# Fitting a minibinder to a Rhizobium phosphopantetheine-protein transferase

This site on a Rhizobium phosphopantetheine-protein transferase mixes aromatic surfaces with acidic and basic side chains. A binder has to cover the greasy parts without stripping water from charges that it cannot pair. Here a three-helix, 69-residue minibinder is mutated against that surface. All structures and changes in binding are computed, not measured.

Target sequence: MPVVEPLADIRQVDIWNWSLEIPASEDAVSGTCLSQDELERAQRFVKPRDTRRYMAGRAGLRSILGDYLSIAPKDVRFSYTEFGKPYLDTTGERPLEFNLSHSADQALLAVSRHFTLGVDVEEIKPIAEDVAGHFFSAAECTELRAYPTHEHMAAFYRCWTRKEAFVKAHGAGLSLALDCFDVSLSASPQQILRRLDPAVGAAQDWMIMNIDVAEGFCAAVAVLNSGQHVHLRYCGDWRARPRIASIT

Starting binder: MSEEEKYLKRVEELEKEVVEAYEFGKLTDSWYWNIIEKIDILEYKARKAGIQDVEALERVRKLFENLTA

Backbone model:
Amino acid sequence: MPVVEPLADIRQVDIWNWSLEIPASEDAVSGTCLSQDELERAQRFVKPRDTRRYMAGRAGLRSILGDYLSIAPKDVRFSYTEFGKPYLDTTGERPLEFNLSHSADQALLAVSRHFTLGVDVEEIKPIAEDVAGHFFSAAECTELRAYPTHEHMAAFYRCWTRKEAFVKAHGAGLSLALDCFDVSLSASPQQILRRLDPAVGAAQDWMIMNIDVAEGFCAAVAVLNSGQHVHLRYCGDWRARPRIASIT
Amino acid sequence: MSEEEKYLKRVEELEKEVVEAYEFGKLTDSWYWNIIEKIDILEYKARKAGIQDVEALERVRKLFENLTA
């Protein structure tokens, strides 16, 4: 829909997705979005491609969040939870939840004023044979083995991104044992979160959803929705959305 | 628990995560970037808390860089 009136009572999650491959002429624009700390961090990466991807990722993050907050990108301030999850260090009246992931040349950001959330994106590529046995639950491993061999990579990354999105949303960091919950590996599941240890939370309070991304990638979002409906709004690339930019 | 004790526990947990991921082949792109961010955040928290002994975190950083070279 080309023009949509904001619906203040709608429980939304906005999904932003952009390329980390930017023209060299746009590197300077990325730099103007970053904080001093981020500029210094960018200088310490060993691989030049990591520098470019870090800067492109942070420029998008700051530009998008700045639009929601009506402040300049470089003025967005972050704090971190005990387990390292970033959150906005703001005193504004409308809290804003977000989570960023990137893999290869793709960045994915989820934003909500209502829900704690986590997001993960991964390029589908070869991975070591026994990773699933170490990191997935027994039920998830059984489901993975039931796929034809040529589908194993895609099924693995569906499971992985769903689990990582949940771990990031839950916020317990390394303390959350990966075998205390089960996710579906199905490409088109009715319900992705199938089991959660009651010590960790109630499964019905969480929703995990697929996110559509570029060919060759998997992505998921996990949301603490407490039984509420969640509406995903696909916002696309931040560089293509001048309507969100505040008046400078 | 003191801020330094919390920090050191987090550094130890991060070292264990890096070693385990390498040992069992958990080297996805998002994992790579998540570790980078965790190291950076621990460095930031140490500075903010005035923690002077950062040798443990530097060992984890060097380990990570070596294992992912």
């Amino acid at each position: 829909m080309p023009v949509v009136e904001p619906l203040a009572d709608i429980r939304q999650v906005d999904i932003w997705n952009w390329s980390l491959e930017i023209p060299a002429s746009e590197d300077a624009v990325s730099g103007t979005c970053l904080s001093q700390d981020e500029l210094e961090r960018a200088q310490r990466f060993v691989k030049p491609r990591d520098t470019r991807r870090y800067m492109a990722g942070r420029a998008g993050l700051r530009s998008i969040l700045g639009d929601y907050l009506s402040i300049a990108p470089k003025d967005v301030r972050f704090s971190y939870t005990e387990f390292g999850k970033p959150y906005l260090d703001t005193t504004g009246e409308r809290p804003l939840e977000f989570n960023l992931s990137h893999s290869a040349d793709q960045a994915l950001l989820a934003v909500s004023r209502h829900f704690t959330l986590g997001v993960d994106v991964e390029e589908i590529k070869p991975i070591a044979e026994d990773v699933a046995g170490h990191f997935f639950s027994a039920a998830e491993c059984t489901e993975l083995r039931a796929y034809p061999t040529h589908e194993h990579m895609a099924a693995f990354y569906r499971c992985w991104t769903r689990k990582e999105a949940f771990v990031k949303a839950h916020g317990a960091g390394l303390s959350l044992a990966l075998d205390c919950f089960d996710v579906s590996l199905s490409a088109s599941p009715q319900q992705i979160l199938r089991r959660l240890d009651p010590a960790v939370g109630a499964a019905q309070d969480w929703m995990i959803m697929n996110i559509d991304v570029a060919e060759g990638f998997c992505a998921a979002v996990a949301v603490l929705n407490s039984g509420q409906h969640v509406h995903l709004r696909y916002c696309g690339d931040w560089r293509a959305r001048p309507r969100i930019a505040s008046i400078t | 628990m003191s801020e330094e004790e919390k920090y050191l526990k987090r550094v130890e947990e991060l070292e264990k995560e890096v070693v385990e991921a390498y040992e069992f082949g958990k080297l996805t792109d998002s994992w790579y970037w998540n570790i980078i961010e965790k190291i950076d955040i621990l460095e930031y928290k140490a500075r903010k808390a005035g923690i002077q002994d950062v040798e443990a975190l530097e060992r984890v950083r060097k380990l990570f860089e070596n294992l992912t070279a």

In the starting model, binder helix 1 lies against target H134 and F135, and the following loop reaches target W160 and E122. Helix 2 runs past target H102, F45, R41 and Y80. Each variant is built on and compared with the reference, meaning the best design so far. Mutations are always in the binder, and target residues are labelled as such.

## 1. E17L and D29N

The binder bearing E17L and D29N is predicted to engage the target less tightly than the reference. D29 forms a salt bridge with target K125 and hydrogen bonds with target S103, A104 and E122, while E17 only grazes target L174. Losing the charge at 29 may matter, but the variant has no reliable pose in which to check that.

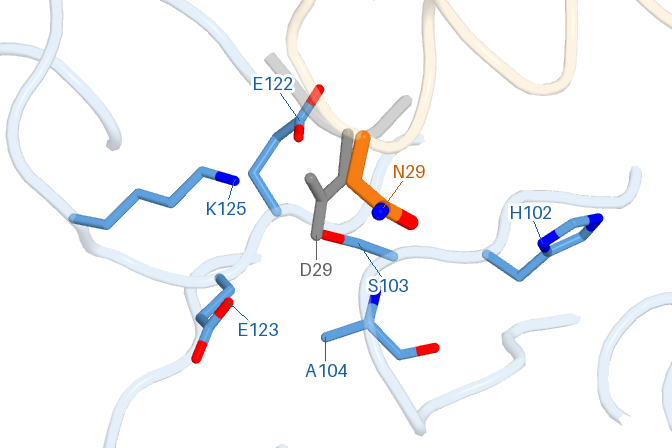
D29N, with the old side chain in gray, the new one in orange, and target residues including S103, A104 and K125 in blue. Only one of the repeated predictions is pictured each time, with dashes for its possible hydrogen bonds; only those that persist from model to model count as bonds in the text.

## 2. E13T and F24L

Following E13T and F24L, the modelled complex is less stable. In the reference, E13 rests on target L174, and F24 on target H134 and F135. Leucine may cover those rings less well than a flat side chain does, though the variant's placement is uncertain and either mutation could be responsible.

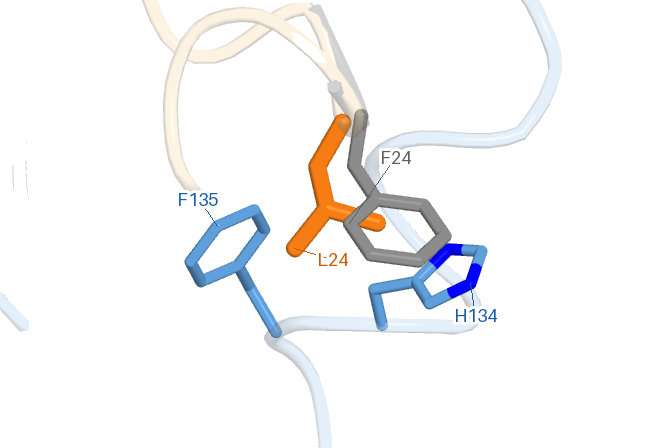
F24L beside target H134 and F135.

## 3. K26N and K38R

With K26N and K38R under evaluation, the prediction is a looser binder. K26 lies across target F135 and W160, whereas the shorter asparagine makes no lasting contact. R38 newly reaches target F83 and L27 gains packing, but D40 loses its salt bridge with target R41, and W33 leaves target Y54. The gains apparently do not cover the losses.

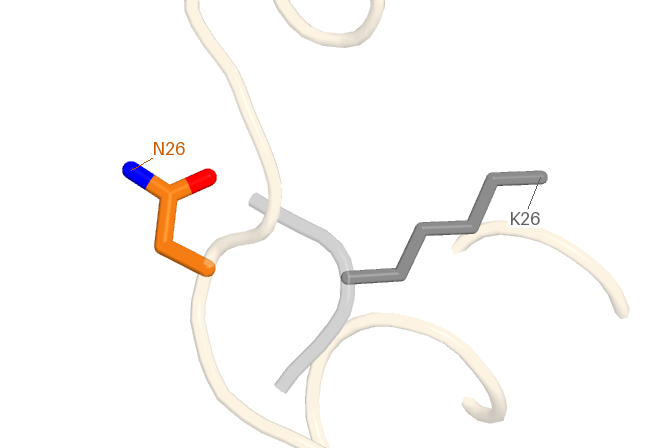
K26N, with the old binder laid onto the new pose and no target residue near enough to draw.

## 4. L14A and W33Y

The change is L14A with W33Y, and the expected hold on the target is looser. L14 has no consistent target contact, but W33 nestles among target F45, D50, Y54 and H102. Tyrosine may underfill that space, or alanine may weaken the binder's own packing. No dependable pose is available to decide.

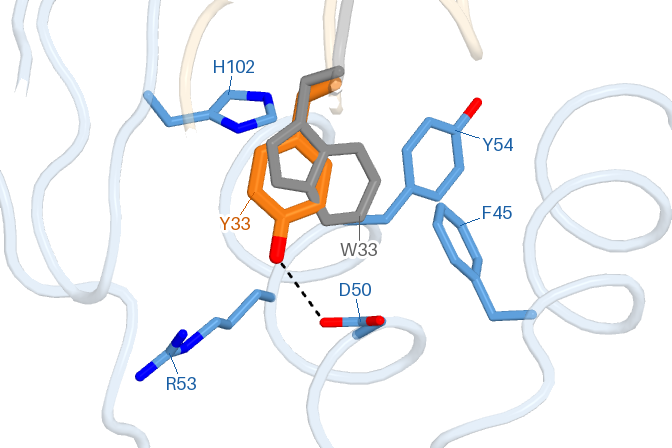
W33Y among target F45, D50, Y54 and H102.

## 5. F24H and S30G

Carrying F24H and S30G, the binder is predicted to engage the target more tightly. H24 keeps the ring packing against target H134 and F135 and adds a hydrogen bond to that histidine. G30 gives up serine's hydrogen bond to target D120 but retains the backbone bond to target E122, while neighboring D29 loses hydrogen bonds. A ring that both packs and bonds is a plausible benefit, although the mutations are not separated. Both enter the reference.

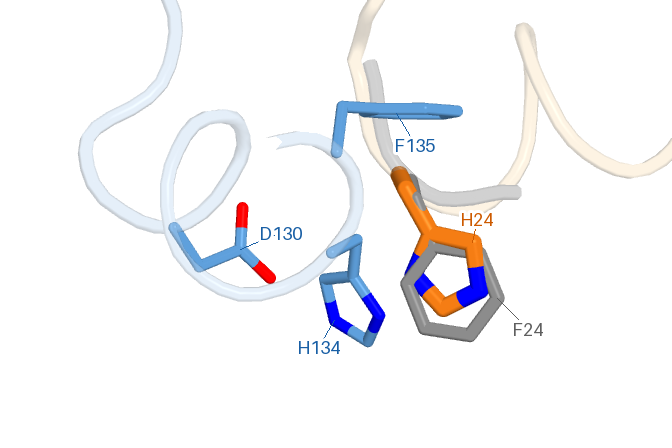
F24H near target D130, H134 and F135.

## 6. G30S and Y32M

After G30S and Y32M, the computed complex is far less stable. The restored serine hydrogen-bonds to target S101 and D120, but methionine loses tyrosine's packing and hydrogen bond with target D50. The cost could come from the missing ring, from burying a hydroxyl at 30, or from both.

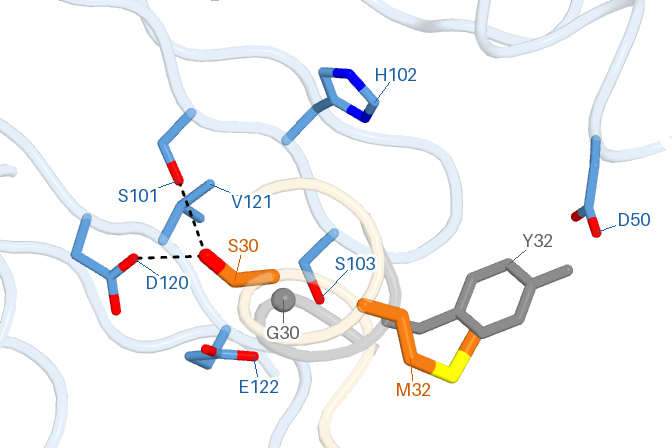
G30S and Y32M with target D50, S101, D120 and E122.

## 7. T28I and T68E

Here T28I and T68E are tested, giving a much looser binder in the prediction. Isoleucine trades threonine's hydrogen bond to target E122 for contact with target F156, Y157 and W160, and E68 pairs with target K47. However, the binder shifts: H24 and K26 come off target F135, and K26 also leaves target W160. Attractive local contacts seem to come at the expense of the wider fit.

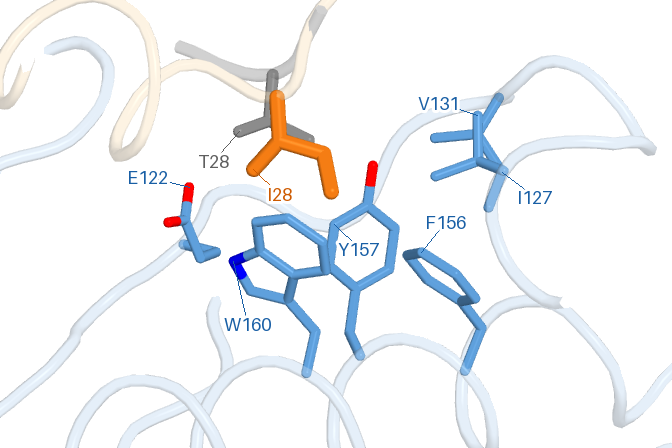
T28I near target E122, F156, Y157 and W160.

## 8. R10N, D29E, E37I and K45L

The mutations are R10N, D29E, E37I and K45L, and the modelled grip is far looser. In the reference, R10 and D29 form salt bridges with target E82 and K125 respectively, K45 bonds to the backbone of target T81 and E82, and E37 skims target P86. Several polar contacts are thus at risk together, but the variant cannot be placed well enough to assign blame.

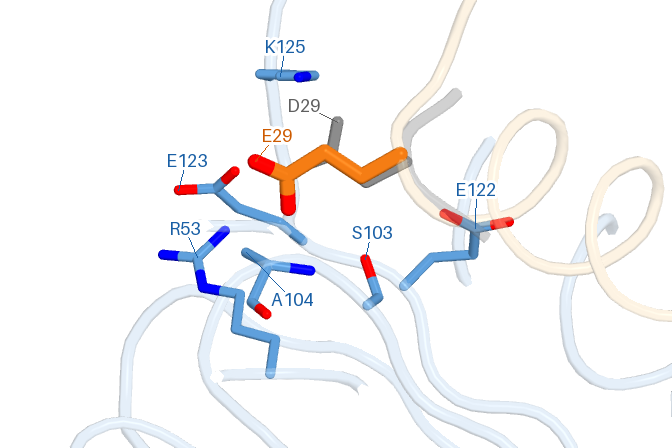
D29E laid onto the earlier design's pose, near target S103, E123 and K125.

## 9. E13K and H24N

The binder with E13K and H24N is expected to engage the target far less tightly. Yet K13 still touches target L174, and N24 preserves both the hydrogen bond to target H134 and the packing there and against target F135. Only E20's contact with target F135 disappears, so the contacts do not explain a drop this large.

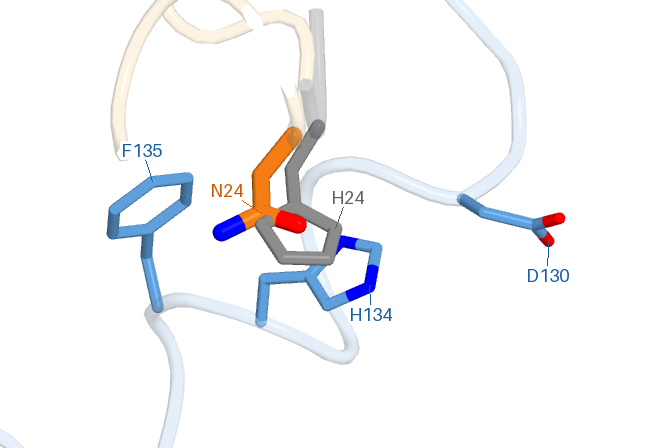
H24N beside target H134 and F135.

## 10. I41A and Y44W

Following I41A and Y44W, the complex is predicted to be more stable. A41 still meets target Y80 and G84 despite its smaller size. W44 extends tyrosine's coverage of target Y80 to target S79, and its indole NH can donate the new hydrogen bond to the backbone of target F78. The positions are about a helical turn apart, so shrinking one may help the other settle. Both mutations are carried forward.

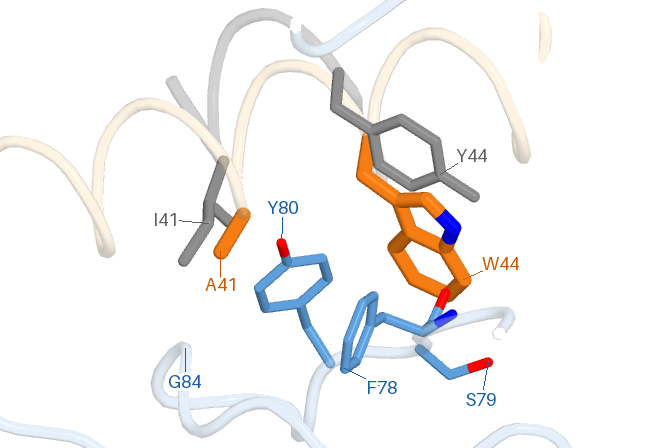
Y44W and I41A against target F78, S79, Y80 and G84.

## 11. E20D, I36V, I39F and R61W

This variant combines E20D, I36V, I39F and R61W, and is computed to be a tighter binder. R61 sits near a like charge, target R44. Tryptophan removes that repulsion and lies against target R41, R44 and F45, which suits the tendency of arginines to stack on aromatic rings.

V36 keeps target F45 and adds target Y54, D20 exchanges packing on target F135 for a hydrogen bond to target H134, and F39 just brushes target R41. Y32 loses its hydrogen bond to target D50 but gains contact with target F45. R61W is an appealing explanation, though it is not tested alone. All four join the reference.

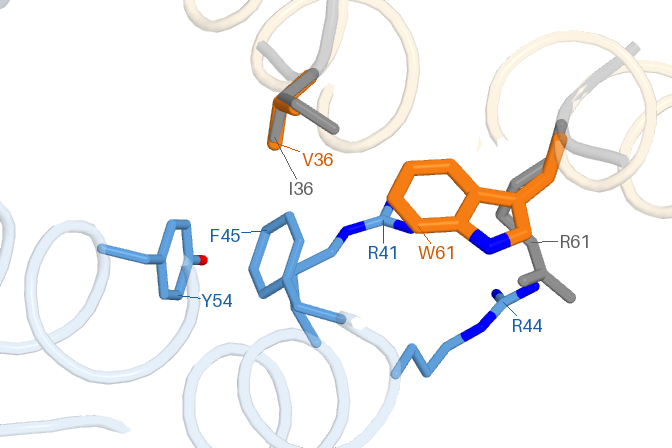
R61W and I36V with target R41, R44, F45 and Y54.

## 12. D20Q and Y32R

The change is D20Q plus Y32R, and the predicted hold is about the same. Q20 loses the hydrogen bond to target H134, while R32 replaces packing against target F45 with a salt bridge to target D50. These effects may cancel, or each may be small. The reference stays.

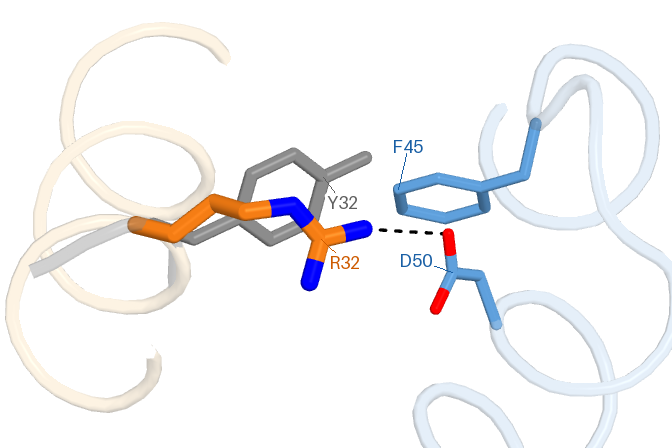
Y32R near target F45 and D50.

## 13. E37P and A41G

The binder bearing E37P and A41G is modelled as engaging the target about as tightly as the reference. Packing against target P86, Y80 and G84 fades to glancing contact, while N34 gains a hydrogen bond to target D120 and D40 reaches target Y80. Proline and glycine usually weaken helices, so these new contacts may be compensating. Neither mutation is kept.

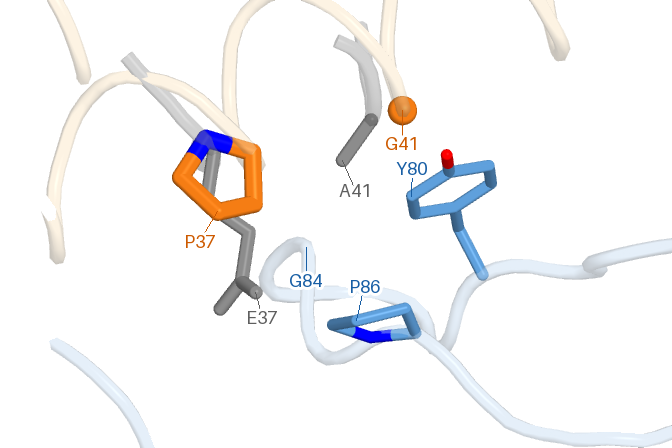
E37P and A41G beside target Y80, G84 and P86.

## 14. R10V and A41L

After R10V and A41L, the predicted complex is much less stable. Valine loses all of arginine's contacts: a salt bridge and a backbone hydrogen bond at target E82, and packing that extends to target F83. L41 touches target Y80 and G84 as alanine does, but W44 loses its bond to target F78. Both the lost anchor and the added bulk could contribute.

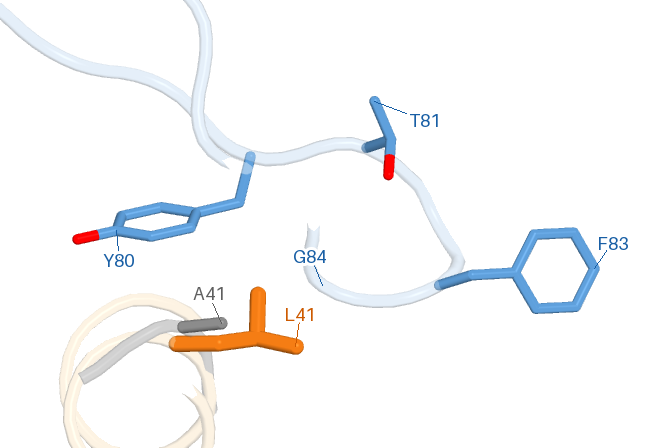
A41L near target Y80, T81, F83 and G84.

## 15. D29R and E37L

The pair being evaluated is D29R and E37L, and the expected result is a far looser binder. D29 fits against target S103 and bonds to the backbone of target A104, while E37 rests on target P86. A long cation may suit the first spot poorly, but without a trustworthy pose that remains a guess.

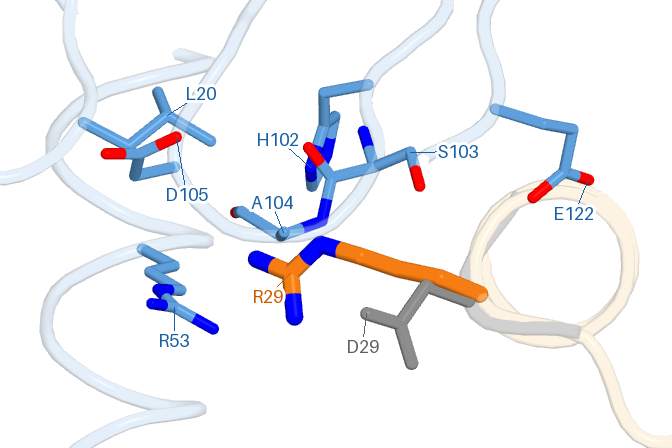
D29R laid onto the earlier design's pose, near target R53, S103 and A104.

## 16. K26W and V36W

With K26W and V36W, the computed hold becomes far looser. W26 spreads over target I127, V131, F135, F156 and W160 but forfeits lysine's salt bridge with target E164. W36 adds target R41 to valine's contacts, while W61 loses target F45 and E65 loses target V46. The lost charge pair and crowding of helix 3 may outweigh the extra coverage.

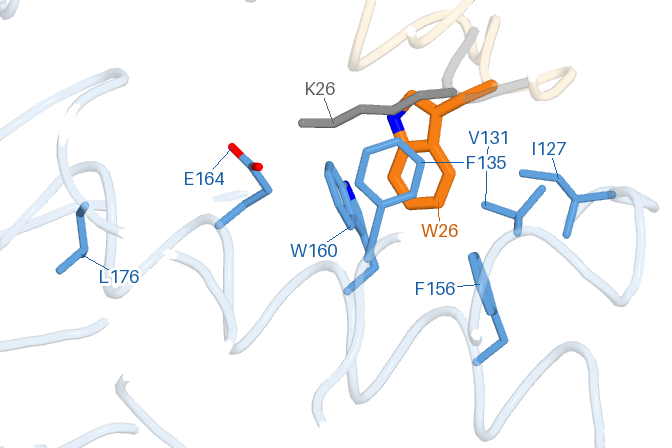
K26W among target I127, V131, F135, W160 and E164.

## 17. H24L, K26M, F39Q and T68Q

Bearing H24L, K26M, F39Q and T68Q, the binder is predicted to engage less tightly. L24 still packs but cannot hydrogen-bond to target H134, and M26 moves to target I127, V131 and F156 without the bridge to target E164. Q39 and Q68 gain hydrogen bonds to target R41 and K47 respectively, yet E43, W44 and W61 each lose an interaction. Nonpolar contact at 24 and 26 may be a poor substitute for polar pairing.

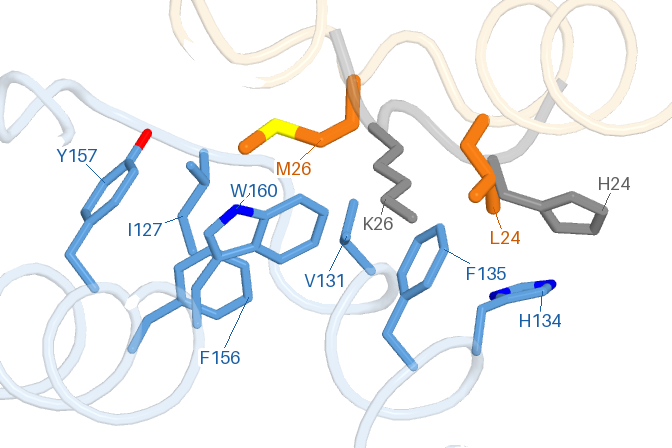
K26M and H24L with target I127, V131, H134, F135 and F156.

## 18. W33D and E37N

Following W33D and E37N, the modelled complex is far less stable. D33 hydrogen-bonds to target H102 but abandons tryptophan's contacts with target F45, D50 and Y54. N37 no longer rests on target P86, and W44 loses its bond to target F78. Emptying an aromatic pocket while putting an acid near target D50 is a likely cause, though E37N may share it.

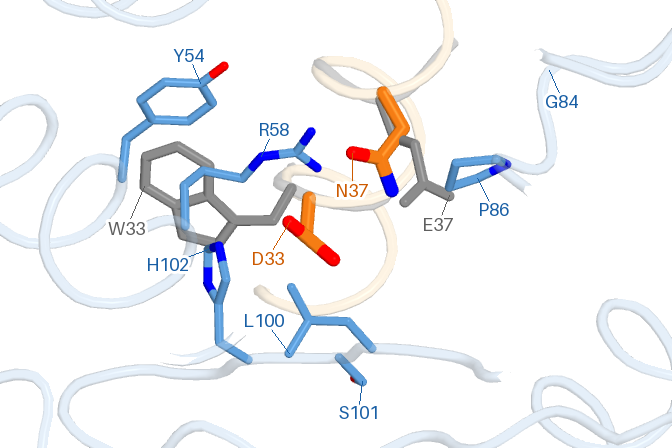
W33D and E37N near target Y54, R58, P86 and H102.

## What this target wants from a binder

The best design is variant 11, which is predicted to bind far better than the start. It carries E20D, F24H, S30G, I36V, I39F, I41A, Y44W and R61W.

Final binder: MSEEEKYLKRVEELEKEVVDAYEHGKLTDGWYWNIVEKFDALEWKARKAGIQDVEALERVWKLFENLTA

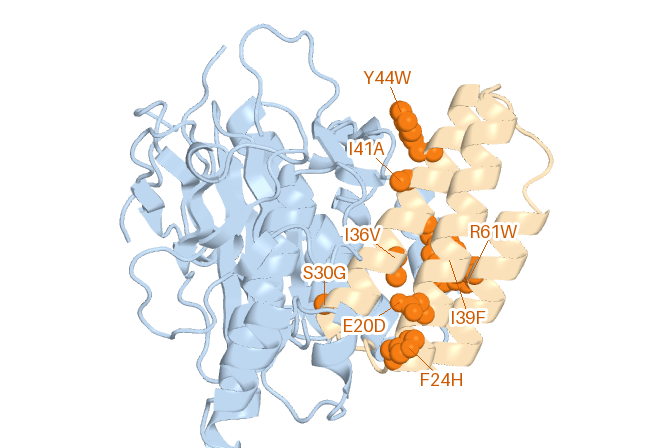
The final complex, with the target pale blue, the binder pale orange and side chains that differ from the start as orange spheres.

Every variant changes several residues, so single-position preferences are inferences. The predictions favor large aromatics at three binder positions: W33 among target F45, Y54 and H102, W44 along target F78 to Y80, and W61 against target R41 and R44. Nearby they favor modest side chains, valine at 36 and alanine at 41.

Elsewhere, the favored residues combine packing with a polar partner: R10 with target E82, H24 with target H134, K26 with target E164, T28 with target E122, and D29 with the backbone of target A104. Glycine suffices at 30, where the backbone makes the bond, and binder acids D40, E43 and E58 complement the target's R41 and R44 patch.

The predictions argue against shrinking W33, replacing D29, adding bulk at 36 or 41, and trading the polar groups at 24, 26 and 28 for hydrophobic surface, even when the new side chain touches more of the target.